Researcher: The target is a helix-turn-helix protein from Saccharopolyspora spinosa: MPSDAQPTKMAGMEILGVKPRDVVEFVTLMRRLKQESQLTYRQLEERAAARGEILARSTLADVLGGKRLPRPELLTAFVHACGRGSEATAWLDALDVIARREALEHGLGKADSTG

The starting design is an antibody Fv: VH: EVQLQQSGAELVKPGASVKLSCTASGFTFTDSSMHWVKQRPEQGLEWIGRIKTYDGNTKYDPKFQGKATITADTSSNTAYLQLSSLTSEDTAVYYCARNLGFDYWGQGTTLTVSS VL: DIVLTQSQKFMSTSVGDRVSVTCKASQNVEDFLAWYQQKPGQSPKALIYSARFRFSGVPDRFTGSGSGTDFTLTISNVQSEDLAEYFCQQDNKFPYTFGGGTKLEIK

How does it sit?

Modeller: All structures and binding effects here are computed, not measured. Numbering is sequential along each chain; binder residues carry VH or VL, and the rest are the target's. VH reaches Glu36, Ser37 and the stretch around Arg84. VL lies along the helix bearing Thr28, Arg31, Arg32 and Gln35, and against the Gly17 loop.

Researcher: Would VH Tyr54 to Trp with VL Phe53 to Asn be expected to raise or lower binding?

Modeller: Lower it sharply, most likely; no reliable complex emerges. In the baseline, VH Tyr54 in CDR-H2 rests on Gly83, and VL Phe53 in CDR-L2 covers Val24, Glu25 and Thr28. Trp may crowd its site, or small, polar Asn may leave the helix uncovered.

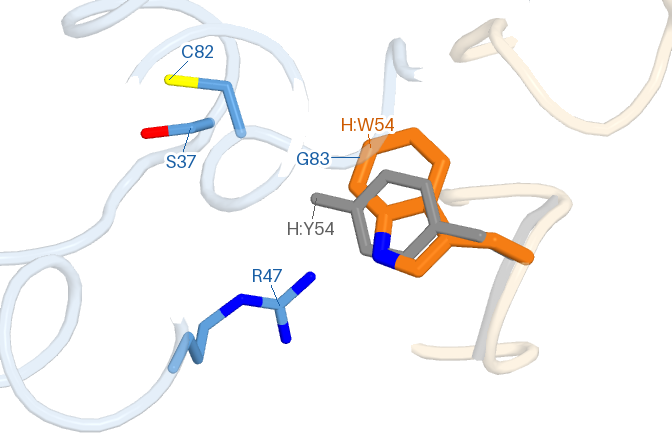
VH Tyr54 to Trp near Gly83, with the old side chain gray, the new one orange and target residues blue. These views use one predicted model apiece and draw its polar contacts as dashes; the discussion ignores those that don't recur across predictions.

Researcher: Should I expect VH Ser33 to Thr with VL Asp31 to Glu to change binding?

Modeller: Yes, for the better in the prediction, making this the baseline. In CDR-L1, the longer VL Glu31 keeps the salt bridge to Arg31. In CDR-H1, VH Thr33 only grazes Glu36, where Ser made a hydrogen bond, and VH Thr28 loses its bond to Ser86. These contacts don't explain the gain.

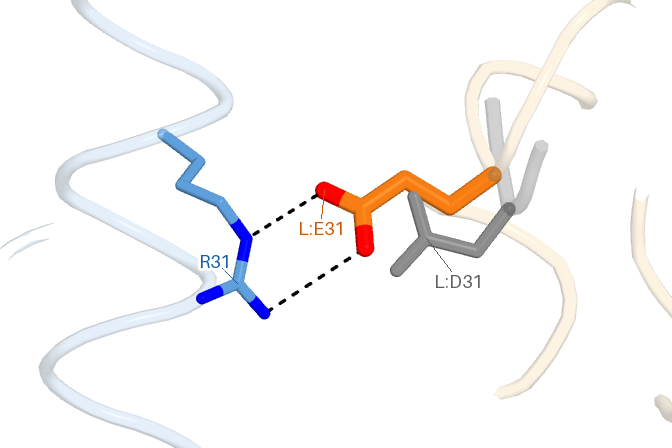
VL Asp31 to Glu beside Arg31.

Researcher: VL Phe53 to Trp, VL Phe55 to Met and VL Tyr96 to Ser would together impair recognition. True?

Modeller: True, severely, with no dependable binding mode predicted. The two phenylalanines lie against Glu25, Thr28 and Gly17, while VL Tyr96 in CDR-L3 hydrogen-bonds to Gln38. Ser is probably too short for that bond, but the reshaped CDR-L2 could matter as much.

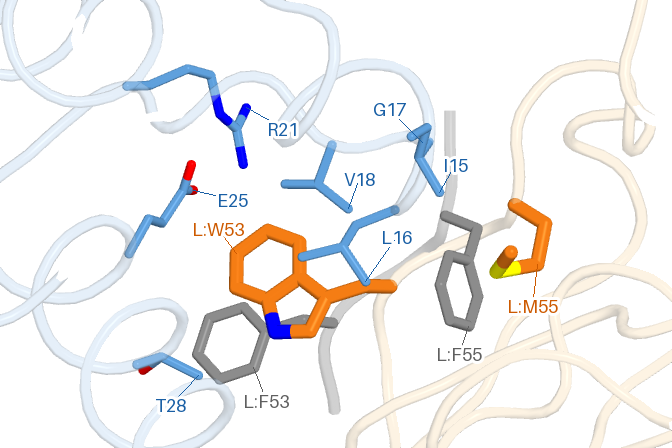
VL Phe53 to Trp and VL Phe55 to Met near Gly17, Glu25 and Thr28.

Researcher: Does binding survive VH Asp31 to Thr, VL Glu31 to Leu and VL Asp91 to Gly?

Modeller: No, predicted binding falls steeply, and the Fv has no clear placement. VH Asp31 hydrogen-bonds to Arg84, Gly85 and Ser86, VL Glu31 pairs with Arg31, and the VL Asp91 backbone bonds to Gln35. Removing three carboxylates plausibly suits this arginine-rich surface poorly.

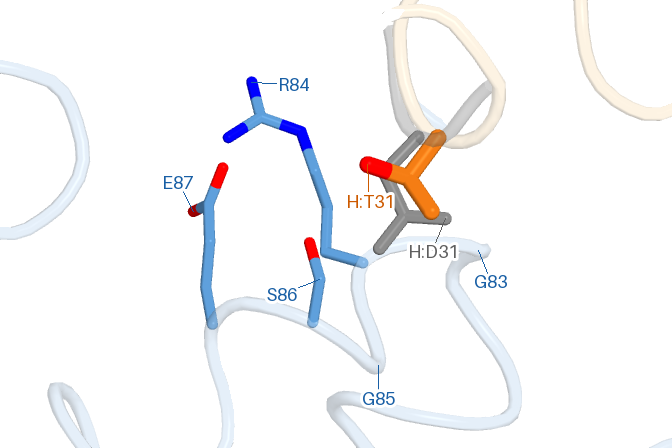
VH Asp31 to Thr near Arg84, Gly85 and Ser86.

Researcher: Would VL Phe32 to Asn, VL Ser50 to Pro and VL Ser56 to Lys raise or lower binding?

Modeller: Lower it greatly, most likely, leaving the docking uncertain. VL Phe32 leans on Gln35, VL Ser50 skims Thr28 and Arg32, and VL Ser56 hydrogen-bonds to Glu14 and Gly17. Asn gives up the ring, Pro constrains the loop and Lys replaces a compact hydroxyl; any could be responsible.

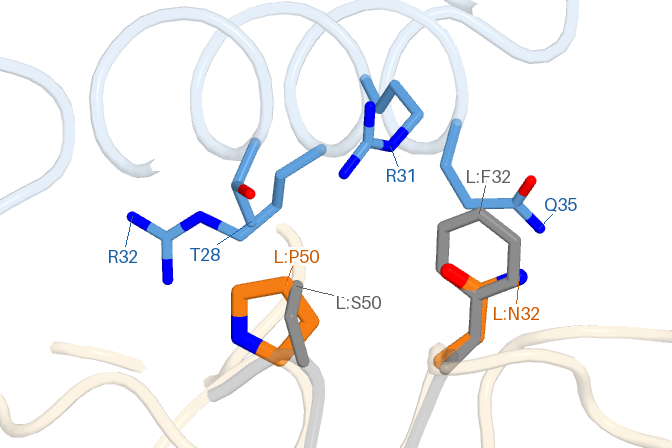
VL Phe32 to Asn and VL Ser50 to Pro near Thr28, Arg32 and Gln35.

Researcher: Should I expect VH Thr33 to Glu, VL Phe32 to His and VL Phe55 to Asp to leave binding intact?

Modeller: Expect a large change for the worse, with no trustworthy structure. VH Thr33 lies near Glu36, so another acid there may be repelled. The other replacements put polar groups where phenyl rings meet Gln35 and Gly17, which may also cost binding.

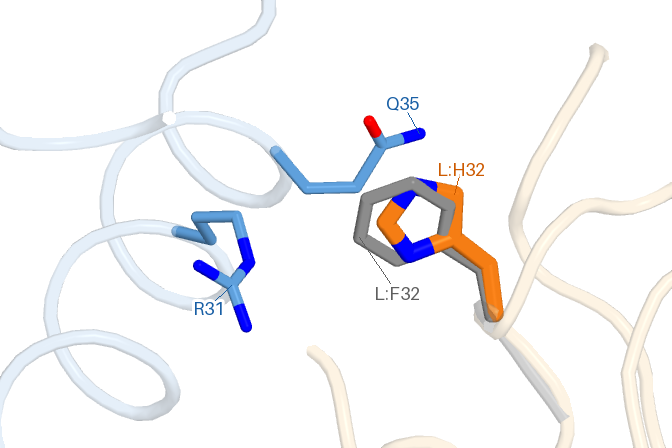
VL Phe32 to His near Arg31 and Gln35.

Researcher: VH Asp31 to Tyr, VH Lys52 to His and VL Asn92 to Leu would impair recognition. True?

Modeller: True, heavily; the prediction settles on no particular arrangement. Bulky Tyr probably cannot reproduce the hydrogen bonds of VH Asp31 around Ser86, and His may fall short of the Ser37 backbone that VH Lys52 reaches. VL Asn92 bonds to Gln35 through its backbone, which Leu could in principle retain.

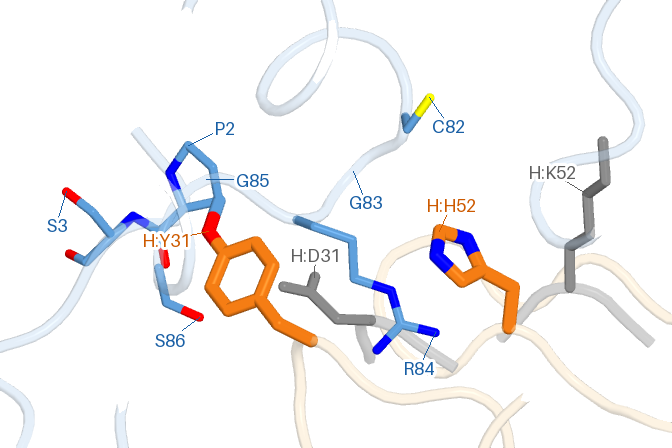
VH Asp31 to Tyr and VH Lys52 to His, with Arg84, Gly85 and Ser86.

Researcher: Does binding survive VH Asp103 to Pro?

Modeller: Yes, predicted binding improves, and this becomes the baseline. In CDR-H3, Asp hardly meets Leu16 and Gly17, whereas Pro settles against Gly17. An uncharged ring seems to suit that loop better. VH Tyr104 also reaches Gly17, VH Arg98 pairs with Glu87, and VL Ser50 bonds to Arg32. In exchange, VL Phe55 leaves Gly17, and hydrogen bonds from VH Leu100 to Glu36 and VL Ser56 to Glu14 disappear.

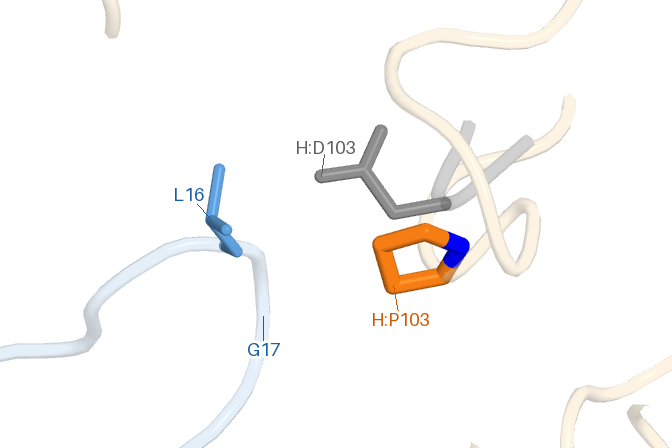
VH Asp103 to Pro beside Leu16 and Gly17.

Researcher: Would VL Asp91 to Gly alone raise or lower binding?

Modeller: Lower it, most likely. In this baseline, VL Asp91 in CDR-L3 forms a salt bridge with Arg32. Gly keeps the backbone bond to Gln35 but loses that bridge, and VL Ser50 also lets go of Arg32. The carboxylate appears to help hold that arginine in place.

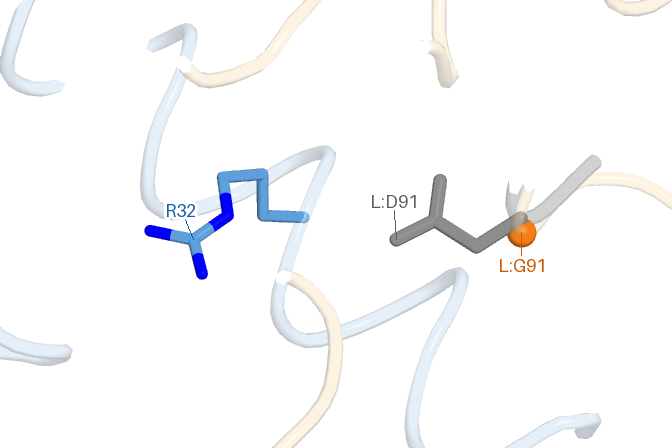
VL Asp91 to Gly beside Arg32.

Researcher: Should I expect VH Tyr54 to Phe, VH Asn99 to Ser and VL Phe94 to Leu to change binding?

Modeller: Yes, the prediction improves, and all three carry forward. VH Ser99 hydrogen-bonds to Arg84, which Asn only brushes in the previous baseline. VH Phe54 makes slight contact with Gly83, and VL Leu94 preserves packing against Gln38. The VH Gly101 backbone gains a bond to Glu36 as VH Thr33 loses one, and VH Tyr104 engages Ile15. Smaller Ser may let CDR-H3 seat better, though its contribution isn't isolated.

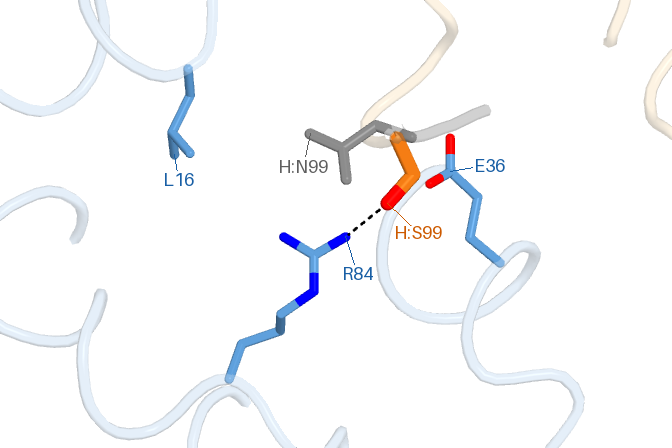
VH Asn99 to Ser near Leu16, Glu36 and Arg84.

Researcher: VH Gly26 to Asn, VH Arg50 to Tyr and VH Tyr104 to Thr would impair recognition. True?

Modeller: True, as modelled. VH Tyr104 lies against Ile15 and Gly17 and bonds to the Glu14 and Ile15 backbone; Thr, presumably too short, keeps none of this. VH Tyr50 swaps a hydrogen bond to Gln38 for packing, and VH Asn26 loses a faint touch on Ile15. The missing tyrosine is a plausible cause, but not an isolated one.

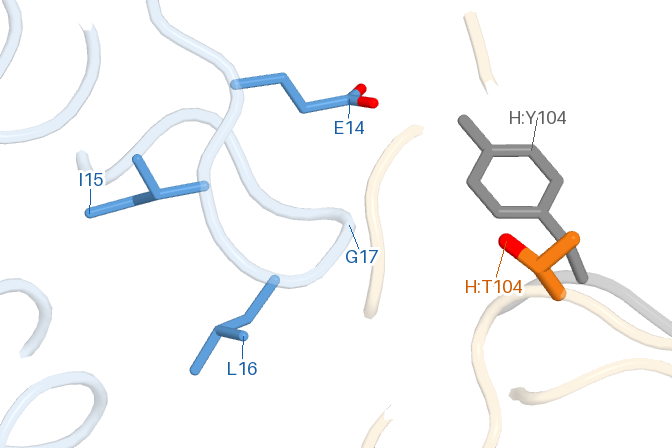
VH Tyr104 to Thr near Glu14, Ile15 and Gly17.

Researcher: Does binding survive VH Ser99 to Asp, VH Tyr104 to Trp and VL Ser50 to Arg?

Modeller: No, it is predicted to weaken drastically, with no well-defined complex. Asp might pair with Arg84, as Ser bonds to it, but would also sit near Glu36. Trp lacks tyrosine's hydroxyl, and Arg would bring like charge to Arg32, the partner of VL Ser50. Each is a possible cause.

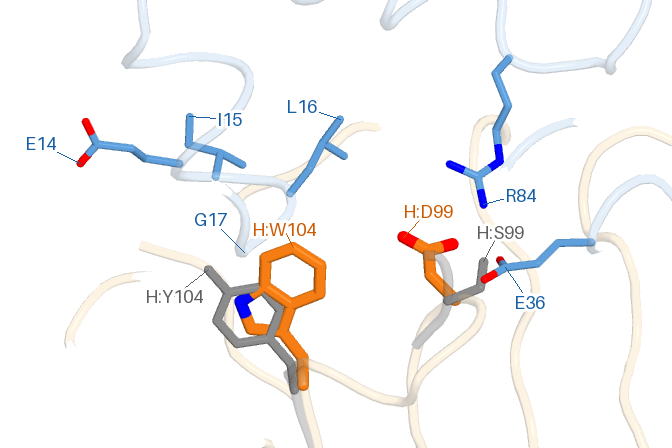
VH Ser99 to Asp and VH Tyr104 to Trp near Ile15, Glu36 and Arg84.

Researcher: Would VH Pro103 to Tyr with VL Arg52 to Tyr raise or lower binding?

Modeller: Neither; it would likely stay about the same, so the baseline stands. VH Tyr103 rests on Gly17 as Pro does, suggesting that either uncharged ring serves. VL Arg52 has only a marginal contact with Val24 to lose. VH Tyr104 gives up Glu14 and Gly17, perhaps offset by new bonds from CDR-L3 to Gln35 and Gln38.

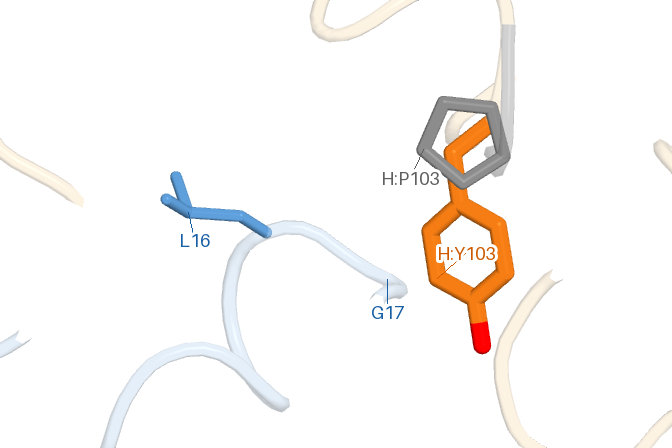
VH Pro103 to Tyr beside Leu16 and Gly17.

Researcher: Should I expect VH Leu100 to Asn to leave binding intact?

Modeller: Expect a change for the worse. Leu, in CDR-H3, nestles against Arg32, Leu33 and Glu36. Asn keeps only Glu36, adding a backbone bond there while VH Gly101 loses its own, and VH Pro103 slips off Gly17. The site seems to prefer nonpolar packing.

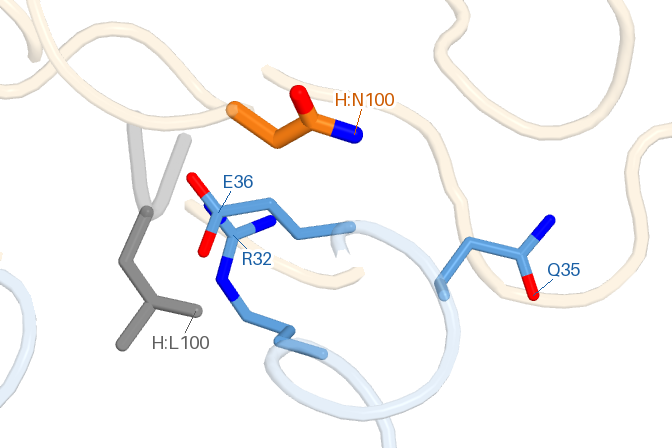
VH Leu100 to Asn near Arg32, Gln35 and Glu36.

Researcher: VH Gly26 to Tyr, VH Arg50 to Gln and VH Leu100 to Gln would impair recognition. True?

Modeller: True, in the prediction. VH Gln50 keeps the bond to Gln38, and VH Tyr26 finds no lasting partner. VH Gln100 touches Leu16 instead of Arg32, Leu33 and Glu36, and VH Gly101 and VH Pro103 again lose their contacts. This fits a preference for Leu, although the companion replacements may contribute.

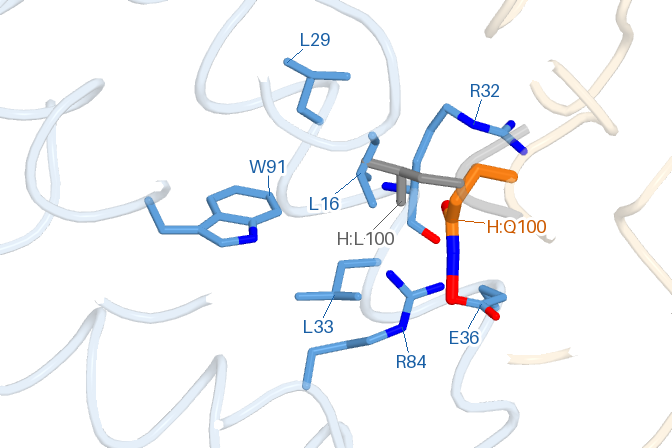
VH Leu100 to Gln among Leu16, Arg32, Leu33 and Glu36.

Researcher: Does binding survive VH Gly101 to His?

Modeller: No, computed binding drops sharply. Gly bonds to Glu36 through its backbone; His instead bonds to the Leu16 and Gly17 backbone. VH Asp31 and VH Ser99 both lose their bonds to Arg84, and VH Lys52 no longer packs against Ser37. A bulky side chain here probably shifts VH out of position.

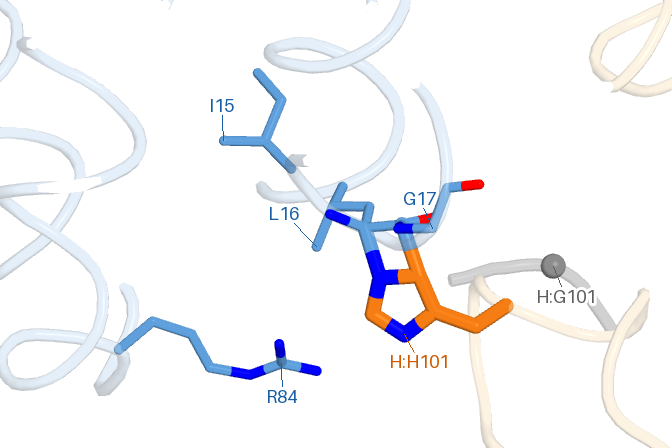
VH Gly101 to His near Leu16, Gly17 and Arg84.

Researcher: Would VH Gly101 to Arg with VL Phe53 to Arg raise or lower binding?

Modeller: Lower it greatly, most likely, with no credible docking. Arg adds bulk where Gly meets Glu36, as His does, and brings positive charge near Arg32 and Arg84. The second Arg removes the ring over Glu25 and Thr28. Crowding is plausible, but the two effects can't be separated.

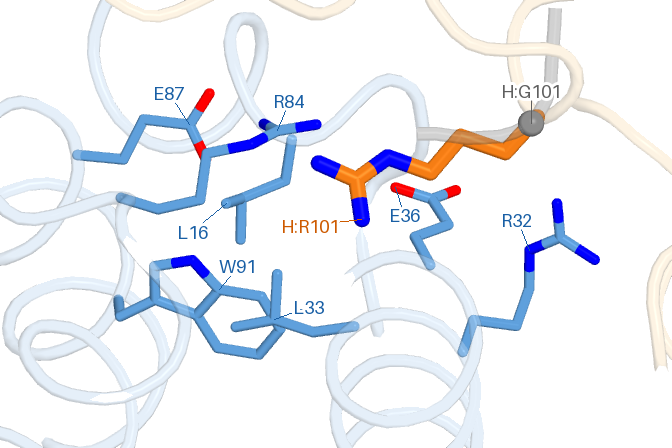
VH Gly101 to Arg near Arg32, Glu36 and Arg84.

Researcher: Which design is best overall?

Modeller: The baseline carrying VH Thr33, VH Phe54, VH Ser99, VH Pro103, VL Glu31 and VL Leu94. It is predicted to bind far better than the start, with a confidently modelled interface.

Its sequence is: VH: EVQLQQSGAELVKPGASVKLSCTASGFTFTDSTMHWVKQRPEQGLEWIGRIKTFDGNTKYDPKFQGKATITADTSSNTAYLQLSSLTSEDTAVYYCARSLGFPYWGQGTTLTVSS VL: DIVLTQSQKFMSTSVGDRVSVTCKASQNVEEFLAWYQQKPGQSPKALIYSARFRFSGVPDRFTGSGSGTDFTLTISNVQSEDLAEYFCQQDNKLPYTFGGGTKLEIK

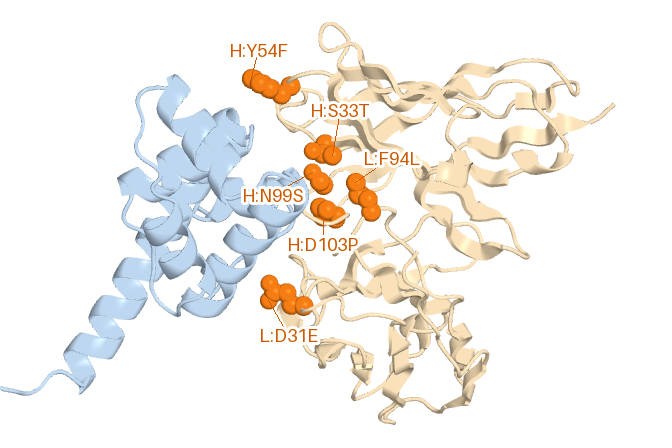
The final complex, with the target pale blue, the binder pale orange and side chains that differ from the start as orange spheres.

Researcher: What does this target want from a binder?

Modeller: The predictions favor a closely fitting CDR-H3: nonpolar VH Leu100 against Arg32 and Leu33, VH Gly101 with no side chain beside Glu36, and an uncharged ring at VH position 103 against Gly17. They also favor the acid of VL Asp91 facing Arg32.

Evidence from combined replacements is less direct, but supports small, polar VH Ser99 at Arg84, VH Tyr104 along the Ile15 loop, and acids at VH position 31 by Ser86 and VL position 31 by Arg31. It likewise supports keeping VL Phe32 and VL Phe53 against the helix.

The predictions disfavor bulk at VH position 101, polar amides at VH position 100, and stripping away the acids that meet the target's arginines.